Ranking antibody Fv variants against a PIN family toxin

A phenylalanine on a helix, with charged residues right after it in the sequence, is the most distinctive feature of this site. The target is the PIN family toxin component of a toxin-antitoxin system from Prevotellaceae, and the binder is an antibody Fv.

Target sequence: MKLFLDTNVLIDFILERPQFYNAAAMIVSYAFEKKVSICVSSLSLVTANFICIERCSMPIDVFRRKIDFLRNFMEVCSVDSSDIYHSYDLEWKDFEDGVQYYSAIRSGADYLVTRNAKDFEKSDIEVVSTDEACALL

Starting Fv: VH: QVQLVQSGAEVKKPGSSVKVSCKASGYVFTDYKISWVRQAPGQGLEWIGGIIPMLDLPNYNAKFQGRVTITVDKSTTTAYMELSSLRSEDTAVYFCARLLYKKGKYGLDVWGQGTTVTVSS VL: DIQMTQSPSSLSASVGDRVTITCKASQSIDNDLAWYQQKPGKAPKFLIYAAGSRGSGVPDRFSGSGSGTDFTLTISSLQPEDFATYFCQQSLYDRWTFGQGTKLEIK

Predicted complex (target, then binder):
Amino acid sequence: MKLFLDTNVLIDFILERPQFYNAAAMIVSYAFEKKVSICVSSLSLVTANFICIERCSMPIDVFRRKIDFLRNFMEVCSVDSSDIYHSYDLEWKDFEDGVQYYSAIRSGADYLVTRNAKDFEKSDIEVVSTDEACALL
Amino acid sequence: QVQLVQSGAEVKKPGSSVKVSCKASGYVFTDYKISWVRQAPGQGLEWIGGIIPMLDLPNYNAKFQGRVTITVDKSTTTAYMELSSLRSEDTAVYFCARLLYKKGKYGLDVWGQGTTVTVSS
Amino acid sequence: DIQMTQSPSSLSASVGDRVTITCKASQSIDNDLAWYQQKPGKAPKFLIYAAGSRGSGVPDRFSGSGSGTDFTLTISSLQPEDFATYFCQQSLYDRWTFGQGTKLEIK
């Protein structure tokens, strides 16, 4: 089983956000133990770097250490120009959500994991919350 | 130099508990899983469980699930394994070991010296 | 649980011999297999991970191969310090299991 984590789920894990961390950490733990595969888009990493360091003042060495931990078992999916152009053709309000959606499709993930499943209506990939993803483990 | 240094030998009575410590040095403690493995006299190796310090999440071999507690203290870079309701069959050398993970590949690359636990009536 | 079965359980060989030890998994573990060397009274020593990758400082005479269910550890030219018990270990599934060991004795 392969789970694509949206940008917010990745950030929730890195920042250890109290409401969201436990479910994200459970998913990361199962991926570490090779019970599940996880992936994120390359764009999610760029966004996480900006949000965690610039907006939330996380020390750079702390952020890098968390990424170094994750990169041993987390796949990073490329974002192609086709993902960008297809996202412009979507009628979704959040352009980044569209880019993540097409990256998830191209990665071959079984599920797209997000806090806001409603934002991904009309999806060709099954969309679940972090709690719903934990129930599948 | 990467090192795991364990607490000393213990002699225990049946029904009591033992808590073994494993002090880590020479590397970033939170980045590597610590596993616990035991070896009864003349026997092979048996995995007990482990803990990922960054996540503070232990996992256990189901055979030990009700009797073992694995914890970490990040401030002292020390892992602990506590085994309760001891029986004579728990007499063994207990090892802690660090999990090497690189590019999704795993191995217990650094071992503590071992802690002999003897359970006798 | 994944059972790991080693063959032979013991063997004797001379210095300079080529030695092969096998390890079979009860189901596919891809290449998530490690090998360890243990001398009496000592902690296990890490040799091989990922079925064939040598750990830091491990002599070139040690090599591993295999994937799926069948794995081998080869010592290309046995040295006196190589007498020990050797263990394989699977790390694909969360209940990690070890082979029963192969005792290598020097003639």

That phenylalanine is the target's Phe32. Binder residues are labelled VH or VL, and numbering runs sequentially along each chain rather than by an antibody scheme. Each variant is compared with the parent sequence, meaning the best design up to that point. All structures and changes in binding are computed predictions, and none is confirmed by measurement.

1. VL S91Q lengthens a small polar side chain in CDR-L3. The starting Fv cannot be placed reliably on the target, so what the serine touches is unknown. Bearing this mutation, the Fv is predicted to bind less strongly, and the serine stays. The variant's placement is also uncertain, leaving no contacts to explain the loss.

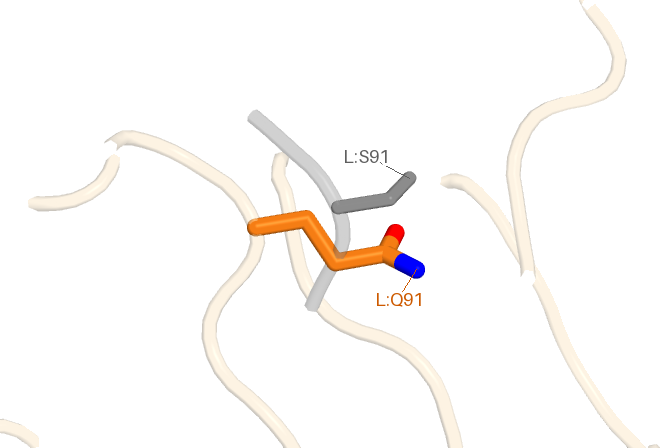
VL S91Q, with the old side chain in gray and the new one in orange; target residues are blue in the close-ups, though none is near enough to draw here. These views use one predicted model apiece and draw its polar contacts as dashes; a bond that most other predictions lack is treated as absent in the text.

2. VH Y106W exchanges a CDR-H3 tyrosine, whose partners are likewise undefined, for tryptophan. Built from the parent sequence, this variant is the weaker predicted binder and is set aside. Tryptophan brings a larger ring system and lacks the hydroxyl, but without a trustworthy model of the complex neither difference can be blamed.

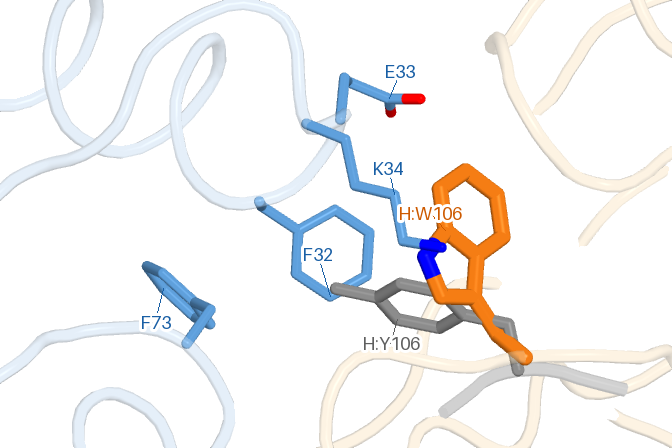
VH Y106W, shown with target Phe32, Glu33, Lys34 and Phe73.

3. VH I52F puts an aromatic ring in place of a branched aliphatic side chain in CDR-H2, again with no dependable contacts to start from. Scoring the mutation suggests poorer predicted binding, so isoleucine is retained. Both residues are hydrophobic, which may point to a problem of size or shape, although the modelled arrangement is too uncertain to show one.

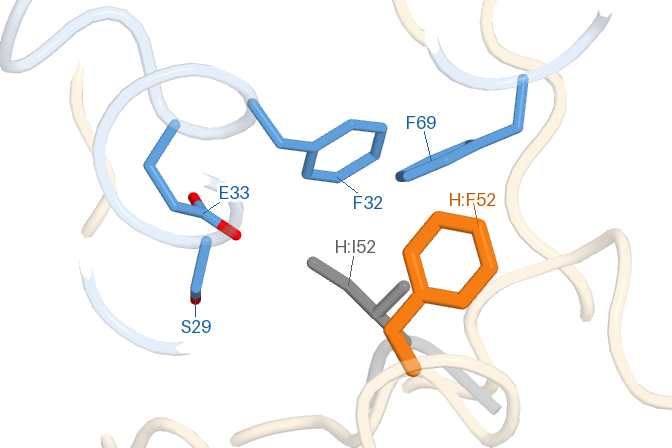
VH I52F, shown with target Ser29, Phe32, Glu33 and Phe69.

4. VH G104E adds an acidic side chain at a CDR-H3 glycine whose position against the target is unresolved. On evaluation, this Fv is expected to bind more weakly than the parent sequence and is dropped. It has no settled binding mode either. The added charge or reduced backbone freedom could be responsible, but that is only an inference from general chemistry.

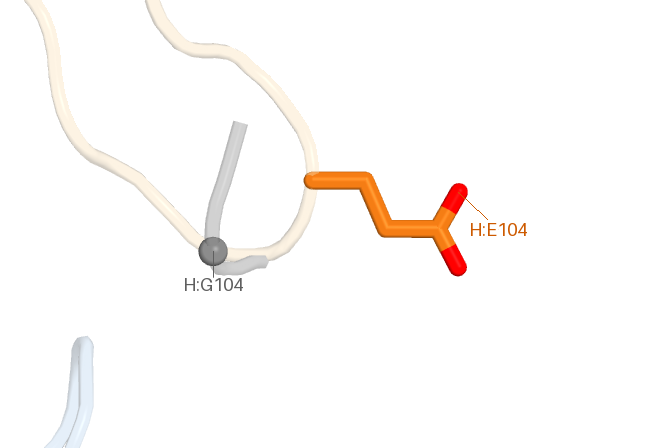
VH G104E, with the old binder laid onto the new pose and no target residue close enough to draw.

5. VH L55M replaces a CDR-H2 leucine, which has no assignable partners in the starting Fv, with the unbranched and more flexible methionine. With this mutation, the predicted hold on the target loosens, and leucine remains. The model offers no reliable contacts, but the result suggests that hydrophobic character alone is not enough here.

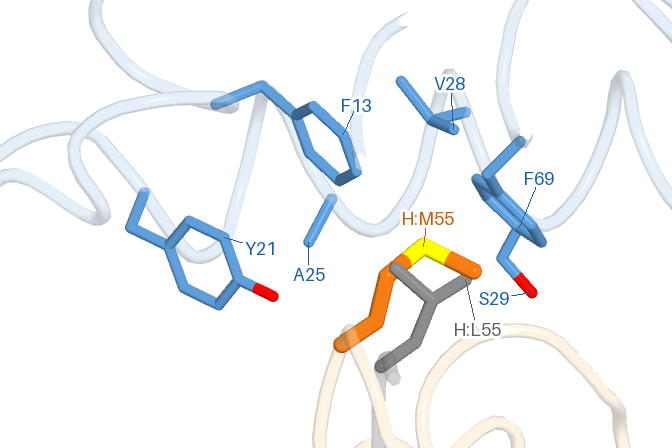
VH L55M, shown with target Phe13, Tyr21, Ala25, Val28, Ser29 and Phe69.

6. VH L55D changes the same leucine to a short, negatively charged residue. For this variant, the computed affinity declines, so the parent sequence is unchanged. The docking is still doubtful. If this position faces a nonpolar surface, stripping water from a carboxylate would be a plausible cost.

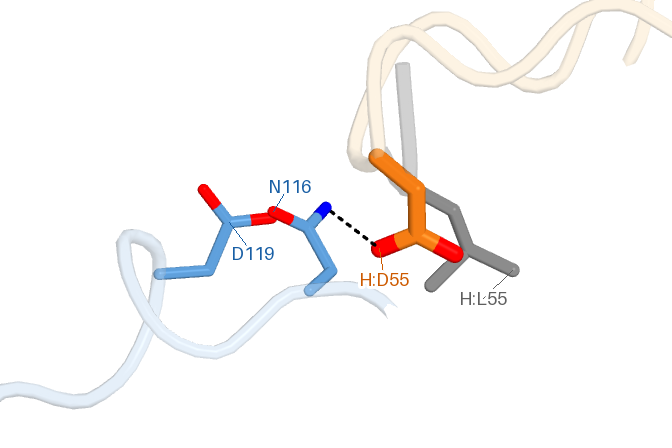
VH L55D, with the old binder laid onto the new pose and target Asn116 and Asp119 drawn.

7. VH D31N turns a CDR-H1 aspartate, with no established contacts, into a neutral amide of nearly the same size. Bearing this mutation, the Fv is predicted to bind far more strongly, and it becomes the parent sequence. The complex now has a credible arrangement, in which VH Asn31 hydrogen bonds to the backbone of target Arg65 and rests against Phe69 on the same helix. The likely reason is that an amide can donate a hydrogen bond to a backbone carbonyl, which a carboxylate cannot. It should also be easier to bury beside an aromatic ring.

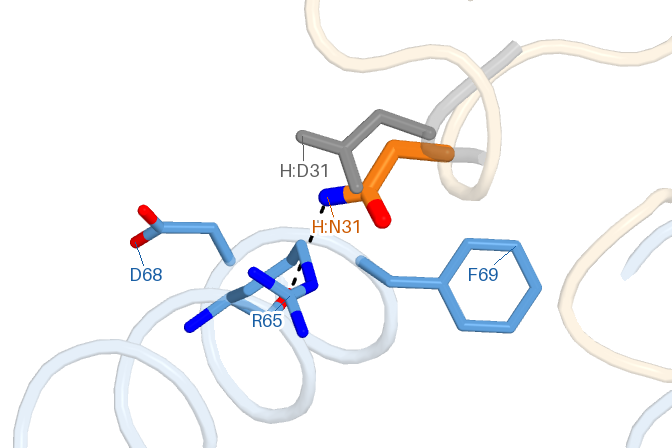
VH D31N, shown with target Arg65, Asp68 and Phe69.

8. VH L57I moves the branch point of a CDR-H2 side chain that lies against target Ala25. Made from the parent sequence carrying VH D31N, this variant is the stronger predicted binder and is carried forward. VH Ile57 keeps the contact with target Ala25 and also reaches Ser29, one helical turn along. Branching nearer the backbone probably suits the shallow surface these two small residues form.

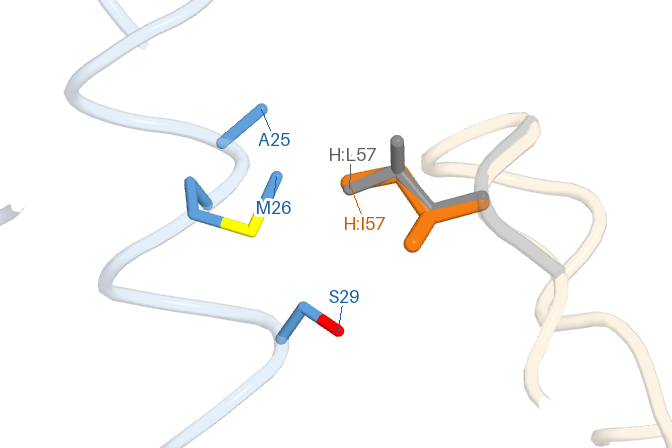
VH L57I, shown with target Ala25, Met26 and Ser29.

9. VH M54Y substitutes tyrosine for a CDR-H2 methionine that contacts target Lys66 and Phe69. The calculation suggests poorer predicted binding, and methionine is kept. The tyrosine retains both partners, touches target Phe13 as well and hydrogen bonds to Lys66, so the contacts do not account for the loss. A rigid ring may simply fit less comfortably than a flexible chain. Extra contacts in a model do not guarantee a better design.

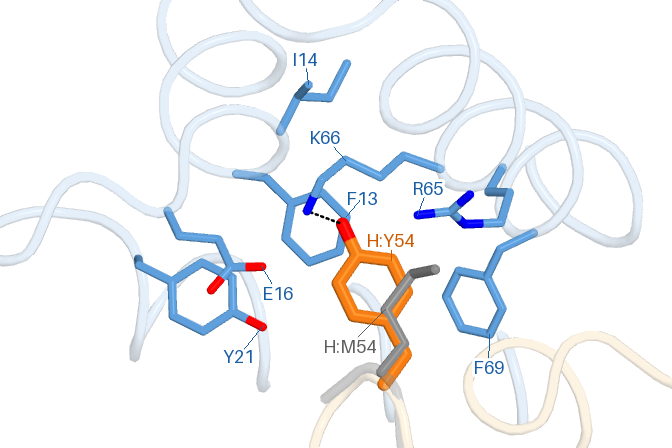
VH M54Y, shown with target residues including Phe13, Tyr21, Arg65, Lys66 and Phe69.

10. VH G104N places a neutral amide on the CDR-H3 glycine, whose backbone now hydrogen bonds to target Lys34. Once evaluated, this Fv is expected to bind about as strongly as the parent sequence, which keeps its glycine. The asparagine preserves the backbone bond and adds some contact with the same lysine. The useful interaction seems to come from the main chain. Asparagine is tolerated where glutamate is not, although the two are tested in different backgrounds.

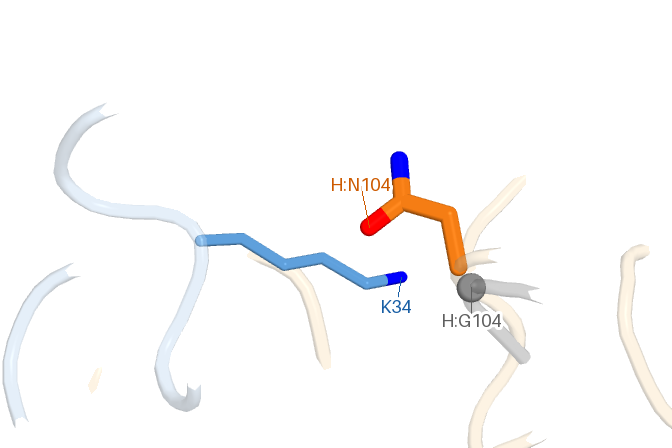
VH G104N, shown with target Lys34.

11. VH L55K introduces a positive charge at the CDR-H2 leucine, which in the parent sequence sits among target Phe13, Val28, Ser29 and Phe69. With this mutation, the modelled grip loosens greatly, and the variant is discarded. The Fv can no longer be positioned with any confidence. A largely nonpolar pocket probably cannot compensate a buried charge, a reading that also fits the loss with aspartate.

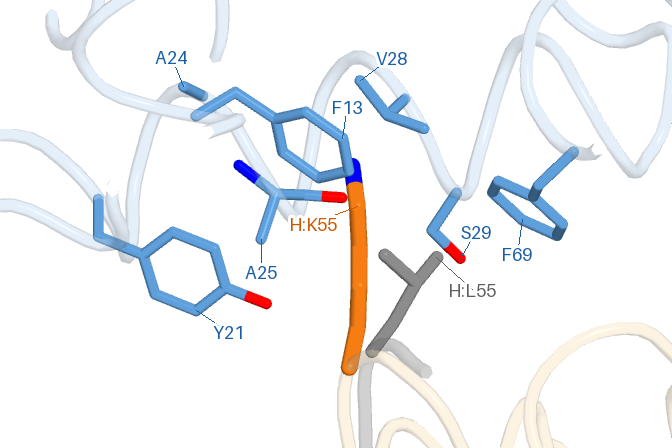
VH L55K laid onto the earlier design's pose, with target residues including Phe13, Val28, Ser29 and Phe69.

12. VH L55I tries leucine's isomer in that same pocket of target Phe13, Val28, Ser29 and Phe69. For this variant, the predicted affinity falls, so leucine stays. The isoleucine keeps those partners and adds target Ala25, but nearby VH Ile57 loses its contact with target Ser29. Together with the methionine result, this suggests that the pocket prefers leucine's particular shape, and that a different branch point may disturb a neighbour.

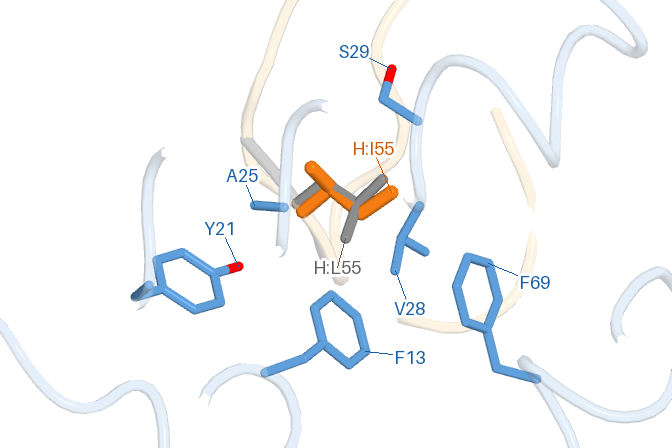
VH L55I, shown with target Phe13, Tyr21, Ala25, Val28, Ser29 and Phe69.

13. VH V28T swaps a methyl group for a hydroxyl on a CDR-H1 valine that leans on target Arg65. Bearing this mutation, the Fv binds with essentially unchanged predicted strength, and the change is not adopted. Threonine meets the same arginine. The two side chains are similar in shape, and the contact appears indifferent to the added polarity.

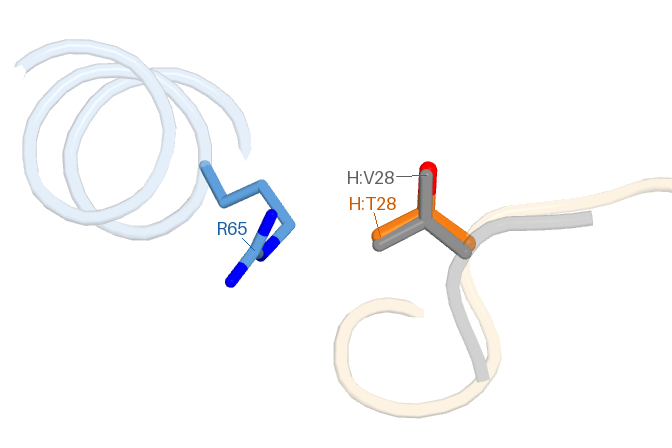
VH V28T, shown with target Arg65.

14. VH Y106R replaces the CDR-H3 tyrosine, which now hydrogen bonds to the backbone of target Phe32 and lies along Lys34. Built from the parent sequence, this variant is the stronger predicted binder and takes its place. VH Arg106 keeps both interactions and adds a salt bridge to target Glu33, though it also brings its positive charge close to that of Lys34. Elsewhere, VH Tyr101 and VH Gly104 gain hydrogen bonds from their backbones to target Asn72, and VL Tyr93 comes against target Lys34. The salt bridge and these adjustments probably outweigh the repulsion. Tryptophan, tried in the starting background, could offer no such ion pair.

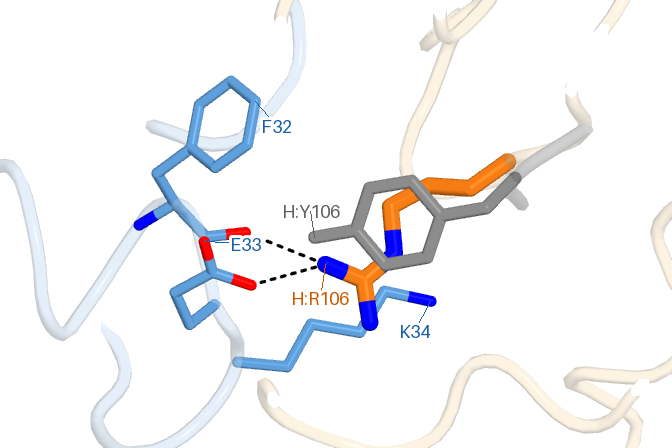
VH Y106R, shown with target Phe32, Glu33 and Lys34.

The best design of the series is VH D31N+L57I+Y106R, with VL unchanged. It is predicted to bind far better than the starting Fv, and its interface is modelled with confidence.

Final Fv: VH: QVQLVQSGAEVKKPGSSVKVSCKASGYVFTNYKISWVRQAPGQGLEWIGGIIPMLDIPNYNAKFQGRVTITVDKSTTTAYMELSSLRSEDTAVYFCARLLYKKGKRGLDVWGQGTTVTVSS VL: DIQMTQSPSSLSASVGDRVTITCKASQSIDNDLAWYQQKPGKAPKFLIYAAGSRGSGVPDRFSGSGSGTDFTLTISSLQPEDFATYFCQQSLYDRWTFGQGTKLEIK

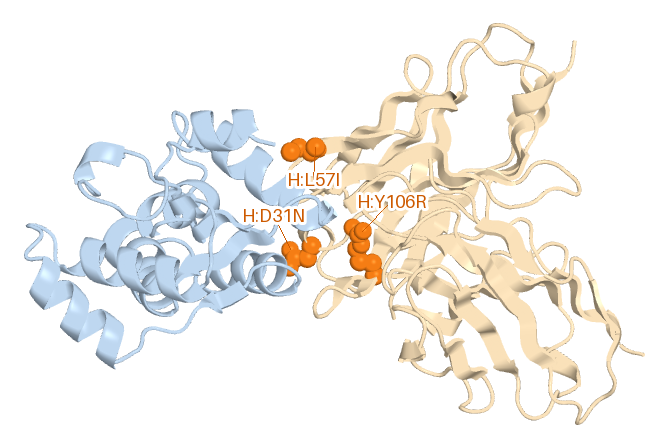
The whole final complex, with the target in pale blue, the binder in pale orange and the side chains that differ from the start as orange spheres.

For this target, the predictions favor a closely fitted hydrophobic centre around its Phe32 and Phe69. VH Ile52 touches both rings, VH Leu99 and VH Tyr101 cover the first, and VH Met54 and VH Leu55 meet the second. Leucine outranks every alternative tried at VH 55. Isoleucine is preferred to leucine at VH 57, although its contacts do not persist in the final model.

Around that centre, the models favor a neutral amide at VH 31 and arginine at VH 106, each hydrogen bonding to the target's backbone. Complementary charges complete the rim: VH Lys33 and VH Arg106 pair with target Glu33, VL Asp32 with target Lys34, and VL Asp94 with target Lys35. Threonine at VH 28 and asparagine at VH 104 are tolerated without a predicted gain.

The predictions argue against a charge at VH 55 and against the aromatic replacements tried at VH 52 and VH 54. Glutamate at VH 104, tryptophan at VH 106 and glutamine at VL 91 also rank lower, though like the VH 52 result these come from a background with no reliable structure to explain them.